# Fitting a minibinder to a helix-turn-helix DNA binding domain protein

One arginine stands out on our target, a helix-turn-helix DNA binding domain protein: aromatic, aliphatic, acidic and amide side chains of the 85-residue starting minibinder all converge on it. The structures and binding effects described here come from prediction, not laboratory measurement.

Target sequence: MSNMIELDYDIMTKMVRDVARSVSSSFPQYVTSEDTEGHLWVWVYEKKSQIQKAVEDGPQWEAKIASTLRKVASDYCAREKAAVEGYSVEDLYRYTIPKIKSLLPDIFEYQDWQSFGLKGDGQPSSKPQANQTGDRIAELVDIRAAVKALPEETKELLYLLHVYNYTAENLAEYFDISLEAAKKRMQRAYGAVQRSLGRRDPGAEPSPADRRTVRSNAAWRASQGAQYEG

Starting binder: MNEEIREVIEEIEEAETLEEVFNLIDEFLFKYAEESEELDEVSDELNAAMNQQMDNYRFGGEPEEEDAEELKEAAREYLEEVLES

This is the structural model for those sequences.
Amino acid sequence: MSNMIELDYDIMTKMVRDVARSVSSSFPQYVTSEDTEGHLWVWVYEKKSQIQKAVEDGPQWEAKIASTLRKVASDYCAREKAAVEGYSVEDLYRYTIPKIKSLLPDIFEYQDWQSFGLKGDGQPSSKPQANQTGDRIAELVDIRAAVKALPEETKELLYLLHVYNYTAENLAEYFDISLEAAKKRMQRAYGAVQRSLGRRDPGAEPSPADRRTVRSNAAWRASQGAQYEG
Amino acid sequence: MNEEIREVIEEIEEAETLEEVFNLIDEFLFKYAEESEELDEVSDELNAAMNQQMDNYRFGGEPEEEDAEELKEAAREYLEEVLES
């Protein structure tokens, strides 16, 4: 175990609090300093080893960590603003996880997808060139290309989920793993699809004209059955 | 298990693109993340590191060779921690 350097919690507490107050002050109707502080502490806990390494790397660790905390806080506050104004984090990505899930069945249910490369030496199909075809057709082309670029085991898992409608419990049995491990595999698989798509769809700010007219988060939560209590 | 960890470190070092590094990490985690608690913990760190590198594209960047090298370095450090534990 390291016996040299412990995190100085007095310095970290002050740093987290100061960053949270500074960054959240730019989003006064969307976040509180307390909520932002809580988010930063989760990050600090998750990244404890990276922070300890920064402390070991030199005397400028406070500035380096504070800079990173400002990025983390800014991302959090921007996401909260988007949620309140009815933009979701999906507005920063063309392909969100829910969007990907809605498209995946359509790439696997067609006969021509069976030649995709499941029989050995298949090559990736032609790259999508289109940013001018209809929205859904272009999206299906993008998803197909992204999935073809993934490892074979990830493709198999996505196939089981969206062609055979496997549940996490079915995956656990199929792979002989715990239910929790199966759920982690599912999460990683969707992340891998999103990462493959993200390299082909650089983030673009939505223009005001392209933004959806979106319901408030209260209306959205009400529509999702938040009134069921039993 | 240590042999598989050393092998993936070598493959990661030889990768030329960020996409190759992503796929090597994803494939390794698919096969081995459940083999020990240490790998399971590192799997969360590796997944977070991959997501952080993807965020560079969200702000209008193109992936560069330096982006791949940054992820390789982080991945090697995390995987070497498993070898040492």

That arginine is R195. Binder F22, M50 and M54 lie against it, D26 forms a salt bridge with it, and N47 and N51 add hydrogen bonds. Elsewhere, binder E19 pairs with target R199, and binder D40 and D44 with target K184. Each step modifies the template, the best design so far.

## Step 1: F30Y+N51D+S85Q

The short version for F30Y+N51D+S85Q is worse predicted binding. In the template, F30 rests against target E153, F175 and R185, N51 hydrogen-bonds to target R195, and S85 has no regular partner. The variant cannot be placed reliably, so no single substitution can be blamed.

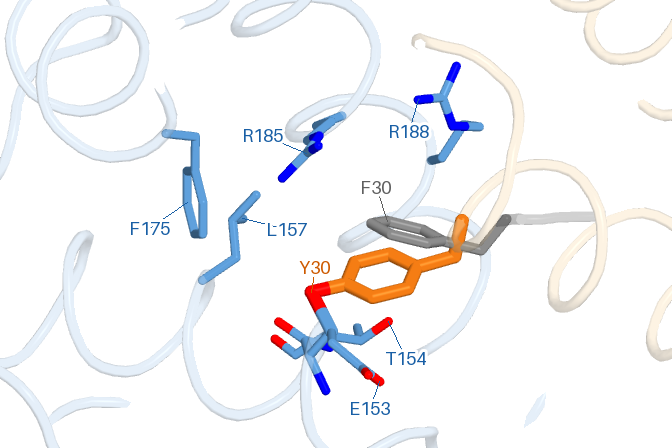
F30Y, old side chain in gray and new in orange, with target E153, T154, L157, F175, R185 and R188 in blue. Only one of the repeated predictions is pictured each time, with dashes for its possible hydrogen bonds; a bond that most other predictions lack is treated as absent in the text.

## Step 2: F30D+Y57T

The computed effect of F30D+Y57T on binding is detrimental, and no dependable pose emerges. Both rings go, including the one lying on target R199. Lost packing and an acid near target E153 are plausible causes.

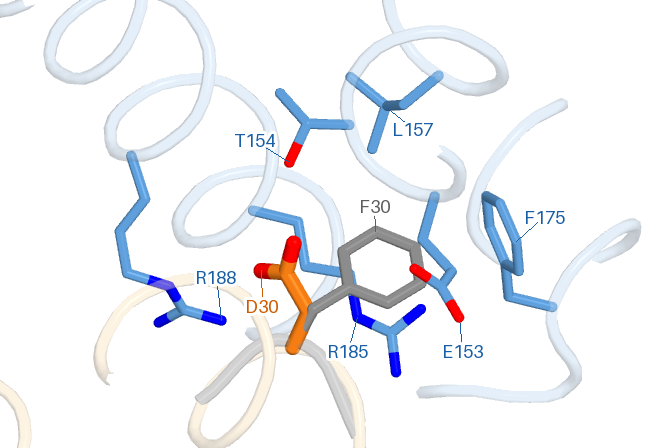
F30D on the earlier pose, with target E153, F175, R185 and R188.

## Step 3: E45H+M50E

As modelled, E45H+M50E appears to compromise binding, leaving the binder's position uncertain. Binder E45 has no persistent contact, whereas M50 leans on target R195. Glutamate might seem a natural partner for arginine, but nonpolar packing may matter more here.

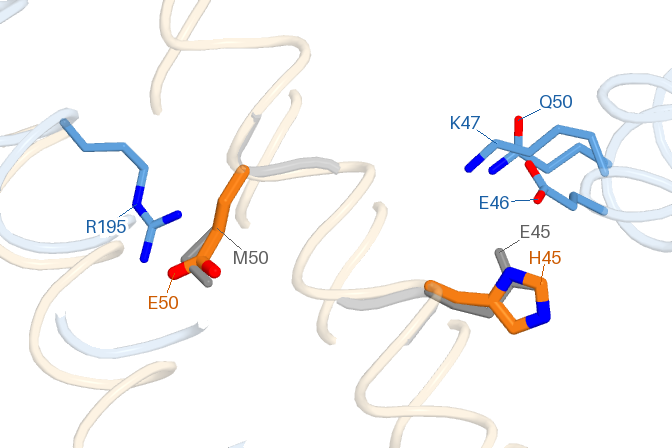
E45H+M50E on the earlier pose, with target E46, K47, Q50 and R195.

## Step 4: E34R

In silico, the E34R variant's affinity declines relative to the template. Binder E34 touches target A181 and forms salt bridges with R185 and R188. Reversing its charge presumably turns attraction into repulsion, and no convincing complex results.

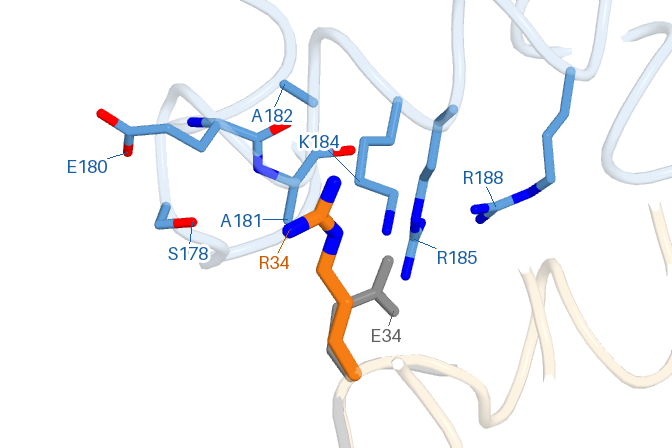
E34R on the earlier pose, with target A181, K184, R185 and R188.

## Step 5: E34V

E34V is predicted to be a probable impairment, again without a trustworthy pose. Valine brings no repelling charge, so losing the salt bridges to target R185 and R188 seems costly in itself.

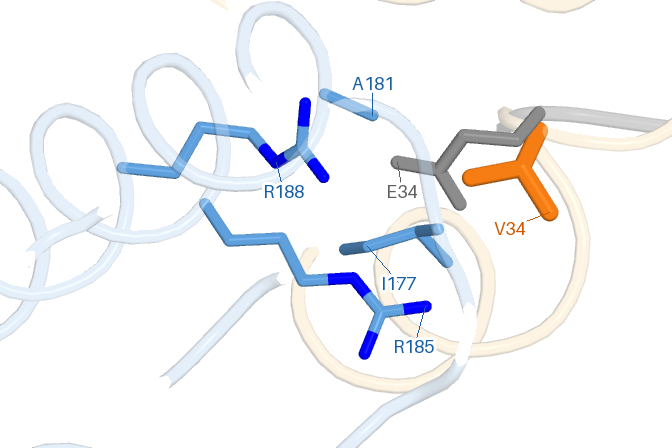
E34V on the earlier pose, with target I177, A181, R185 and R188.

## Step 6: E27R+M50R+E62D

For E27R+M50R+E62D, the prediction in brief is weaker binding, with no settled placement. E27R could relieve repulsion from target E153, but M50R puts a positive charge beside target R195, which may outweigh any gain. Binder E62 is outside the starting interface.

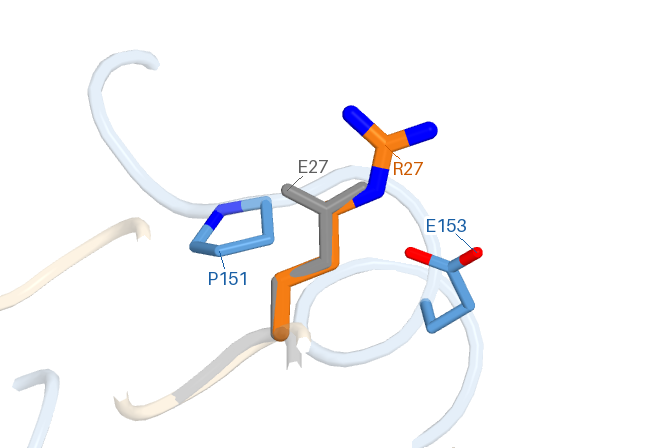
E27R on the earlier pose, with target P151 and E153.

## Step 7: E34F

The modelled effect of E34F on binding is unfavorable, and the complex is poorly defined. A ring can stack on arginine, yet it fares like the other replacements here. Target R185 and R188 apparently want a carboxylate.

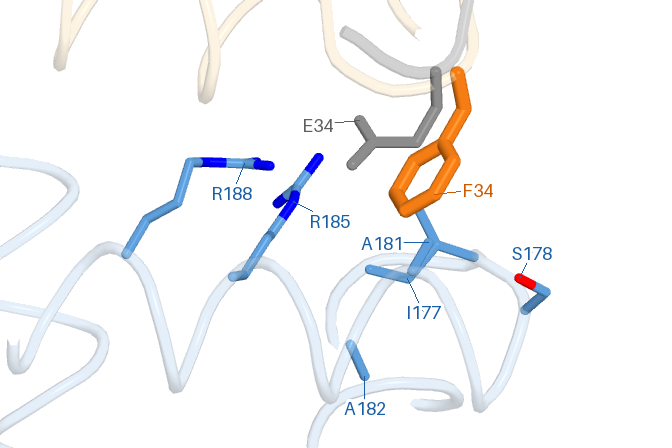
E34F on the earlier pose, with target I177, A181, R185 and R188.

## Step 8: E45F+E77Y

By the calculation, E45F+E77Y appears to weaken binding. Neither binder glutamate holds on to the target and the variant has no reliable pose, so contacts do not explain this. The starting design remains the template.

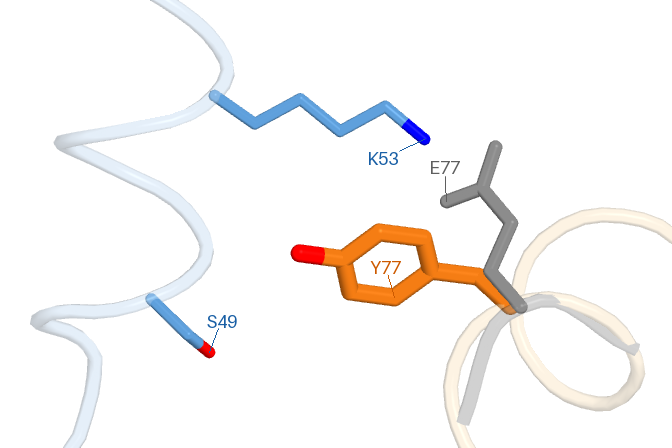
E77Y on the earlier pose, with target S49 and K53.

## Step 9: M54N+N56L

The computed affinity of M54N+N56L improves over the template, and both substitutions carry forward. Binder N54 sits against target R195 as methionine did, while position 56, previously free, now grazes target K71. The pose shifts and binder E19 gains a salt bridge to target R200, so the benefit may come from repositioning.

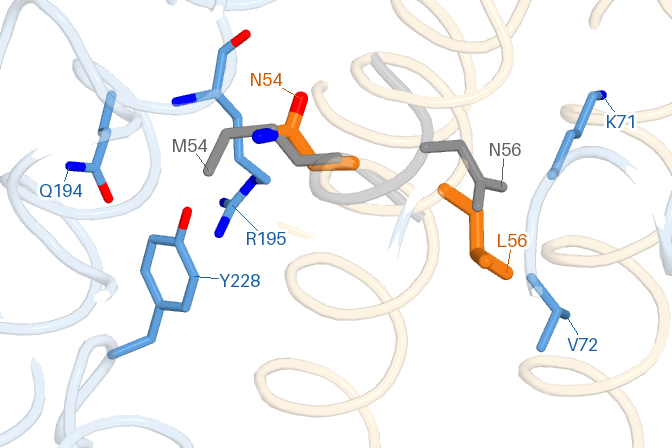
M54N+N56L, the old binder overlaid on the new pose, with target K71, V72, Q194 and R195.

## Step 10: E27V

E27V models as a probable improvement and joins the template. Glutamate contacted target P151; valine lies against both P151 and E153. A small nonpolar group plausibly suits the proline ring and avoids bringing acids together. The binder moves, and its F30 gives up a contact with target L157.

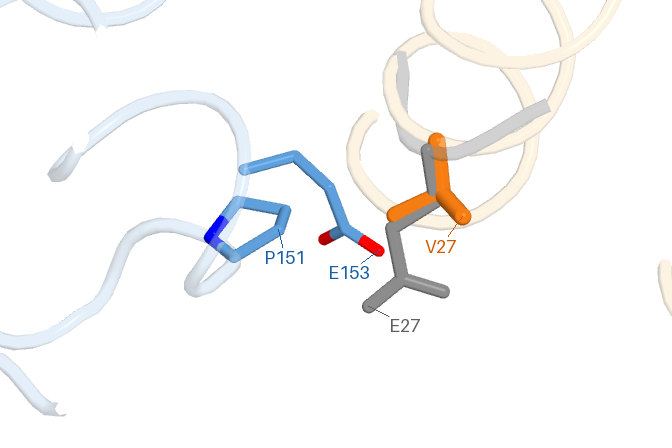
E27V with target P151 and E153.

## Step 11: S43G+E45H+E70Q

The short version for S43G+E45H+E70Q is better predicted binding, and all three are kept. Binder position 43 loses a faint touch on target R188, and none of the new residues makes a lasting contact. Elsewhere, binder Y57 regains its packing against target R199, and binder R58 hydrogen-bonds to the backbone of target L92. The effect looks indirect, and its source is unclear.

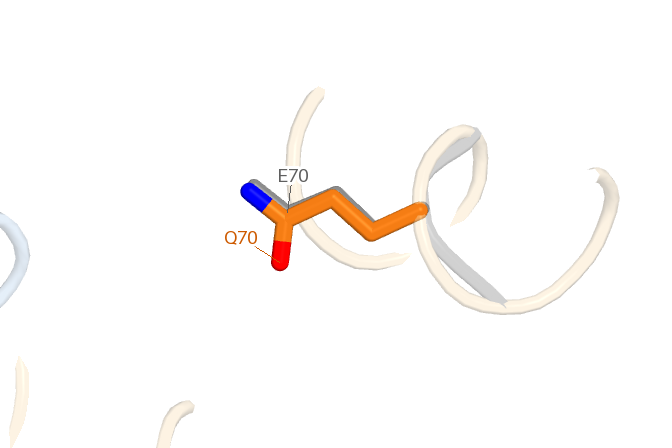
E70Q, the old binder overlaid on the new pose, with no target residue near enough to draw.

## Step 12: F59I+E62K

The predicted effect of F59I+E62K on binding is favorable, making this the new template. By now binder F59 lies among target F27, A78, L92 and Y93. Isoleucine exchanges Y93 for K81, adding a backbone hydrogen bond there, while binder K62 hydrogen-bonds to target S26, which glutamate only rested against.

As the pose adjusts, binder H45 meets target K64, binder L56 meets target F27, and binder Q70 hydrogen-bonds to the backbone of target S22. The smaller branched side chain may let this face settle, though the lysine could be equally responsible.

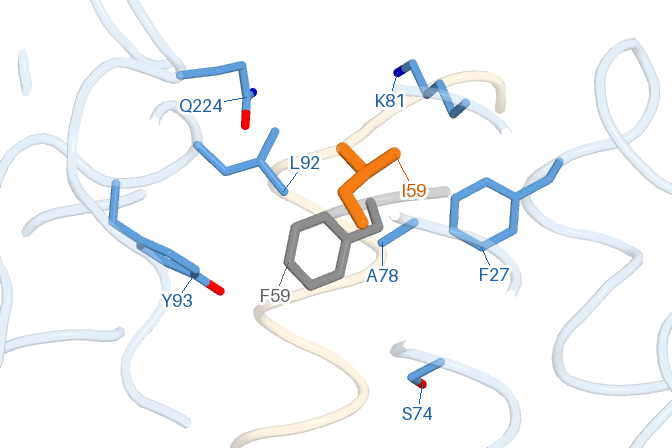
F59I with target F27, A78, K81, L92 and Y93.

## Step 13: A48M+Y78L

As modelled, A48M+Y78L appears neutral and is not kept. Binder position 48 trades a glancing contact with target S67 for one with T68. Binder Y78 rested on target A63, whereas leucine only brushes A63 and S67, and binder Q70 loses its bond to target S22. These contacts seem peripheral.

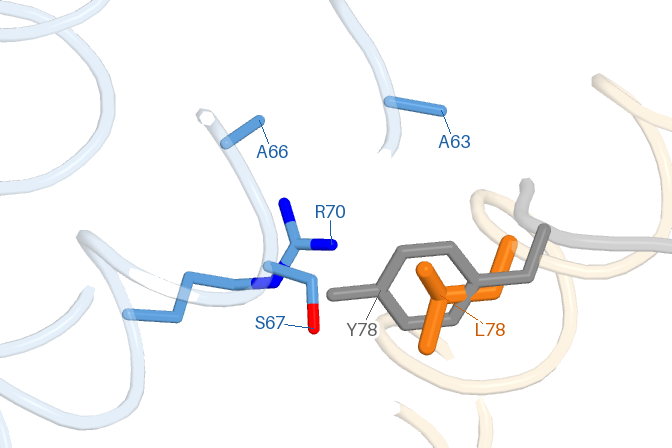
Y78L with target A63, A66, S67 and R70.

## Step 14: E38K+D55N

In silico, the affinity of E38K+D55N is on par with the template, which stays. Binder position 38 loses its light touch on target Q60, and N55 skims target V89, L92 and Y93 without aspartate's hydrogen bond to Y93. In the shifted pose, binder H45, Q70 and Y78 also lose contacts, perhaps offset by a hydrogen bond from binder E84 to target Q60.

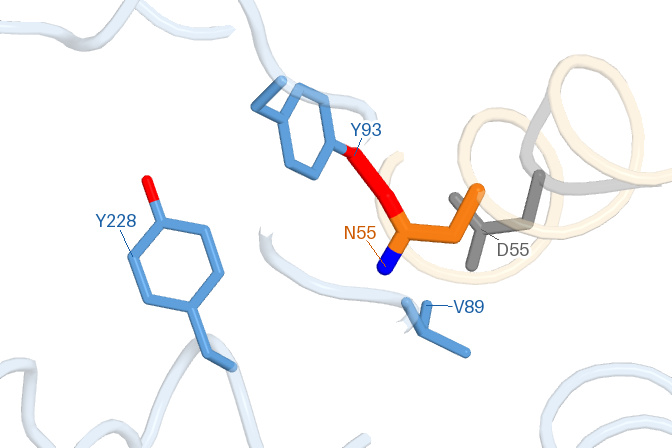
D55N with target V89, Y93 and Y228.

## Step 15: F30Y+Q52A

F30Y+Q52A computes as a probable impairment. Binder Y30 gains a hydrogen bond to target E156 but stops packing against R185, although the backbone bond survives. Alanine removes binder Q52's hydrogen bond to the target S67 backbone and its packing along R70 and K71. The pose moves, costing binder H45, I59 and K62 contacts too. Either substitution could be responsible.

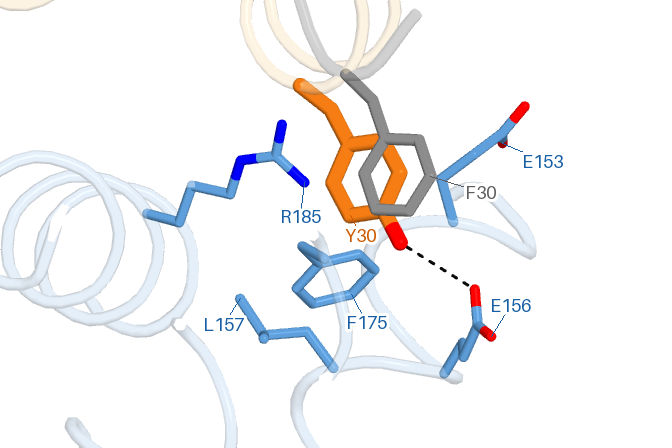
F30Y with target E153, E156, L157, F175 and R185.

## Step 16: F22E+F30Y+A48M

For F22E+F30Y+A48M, the prediction in brief is far worse binding, with no credible pose. F22E removes a ring from target R195, and F30Y alters the one beside target F175. As with M50E, swapping nonpolar packing for an acid may hurt, but that change is not isolated.

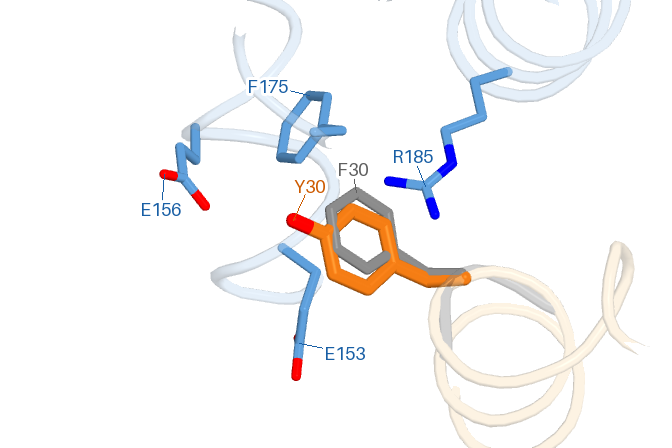
F30Y on the earlier pose, with target E153, E156, F175 and R185.

## Step 17: N51D+D55N

The computed effect of N51D+D55N on binding is severely detrimental. Binder D51 turns a hydrogen bond with target R195 into a salt bridge, but the binder sits differently, its N55 leaving target Y93 and just reaching E205. D55N was tolerated alongside E38K, so suspicion falls on N51D or the combination. A new salt bridge need not mean a better interface.

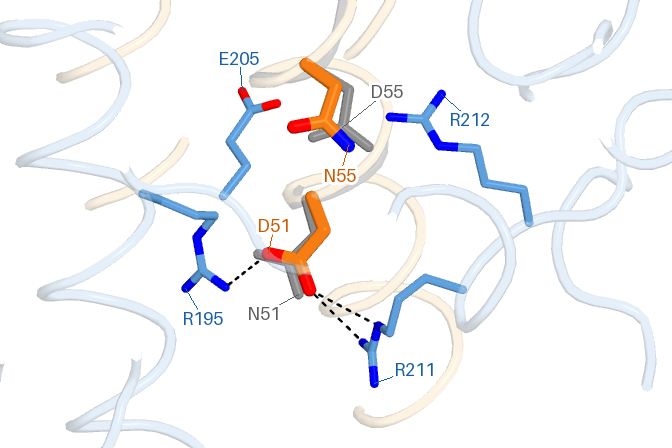
N51D+D55N, the old binder overlaid on the new pose, with target R195, E205, R211 and R212.

## What the target wants

The best design is the template from step 12, carrying E27V+S43G+E45H+M54N+N56L+F59I+E62K+E70Q. It is predicted to bind far better than the start, through a confidently modelled interface.

Final binder: MNEEIREVIEEIEEAETLEEVFNLIDVFLFKYAEESEELDEVGDHLNAAMNQQNDLYRIGGKPEEEDAEQLKEAAREYLEEVLES

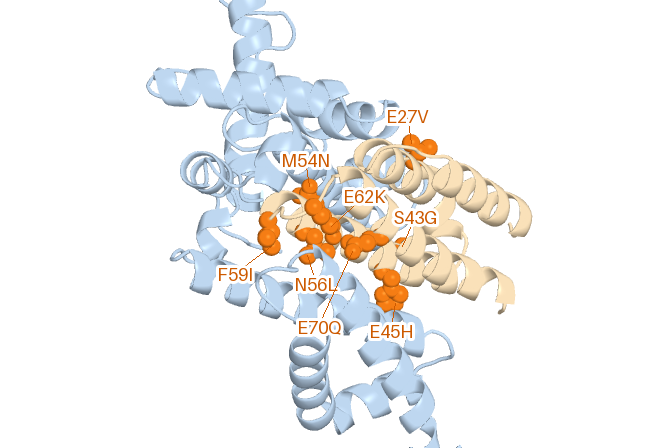
The final complex, target in pale blue and binder in pale orange, with side chains that differ from the start as orange spheres.

The predictions favor binder acids facing the target's basic residues: E19 at R199 and R200, D26 at R195, D40 and D44 at K184, and E34 at R185 and R188. Of these only E34 was varied, and every replacement fared worse. Around target R195 they also favor keeping the binder's nonpolar F22 and M50 and neutral N51, though that evidence comes from combined substitutions.

Elsewhere they favor a small nonpolar side chain at binder position 27 against target P151, phenylalanine at 30 against target F175, and aliphatic groups at 56 and 59 by target F27. Binder Q52, K62 and Q70 supply hydrogen bonds, while positions 38, 48, 55 and 78 look more forgiving in some combinations. The changes to avoid, on these predictions, are removing the acid at 34, disturbing F30 and Q52 together, and adding charge of either sign at 22, 50 or 51 without regard for the packing and pose around target R195.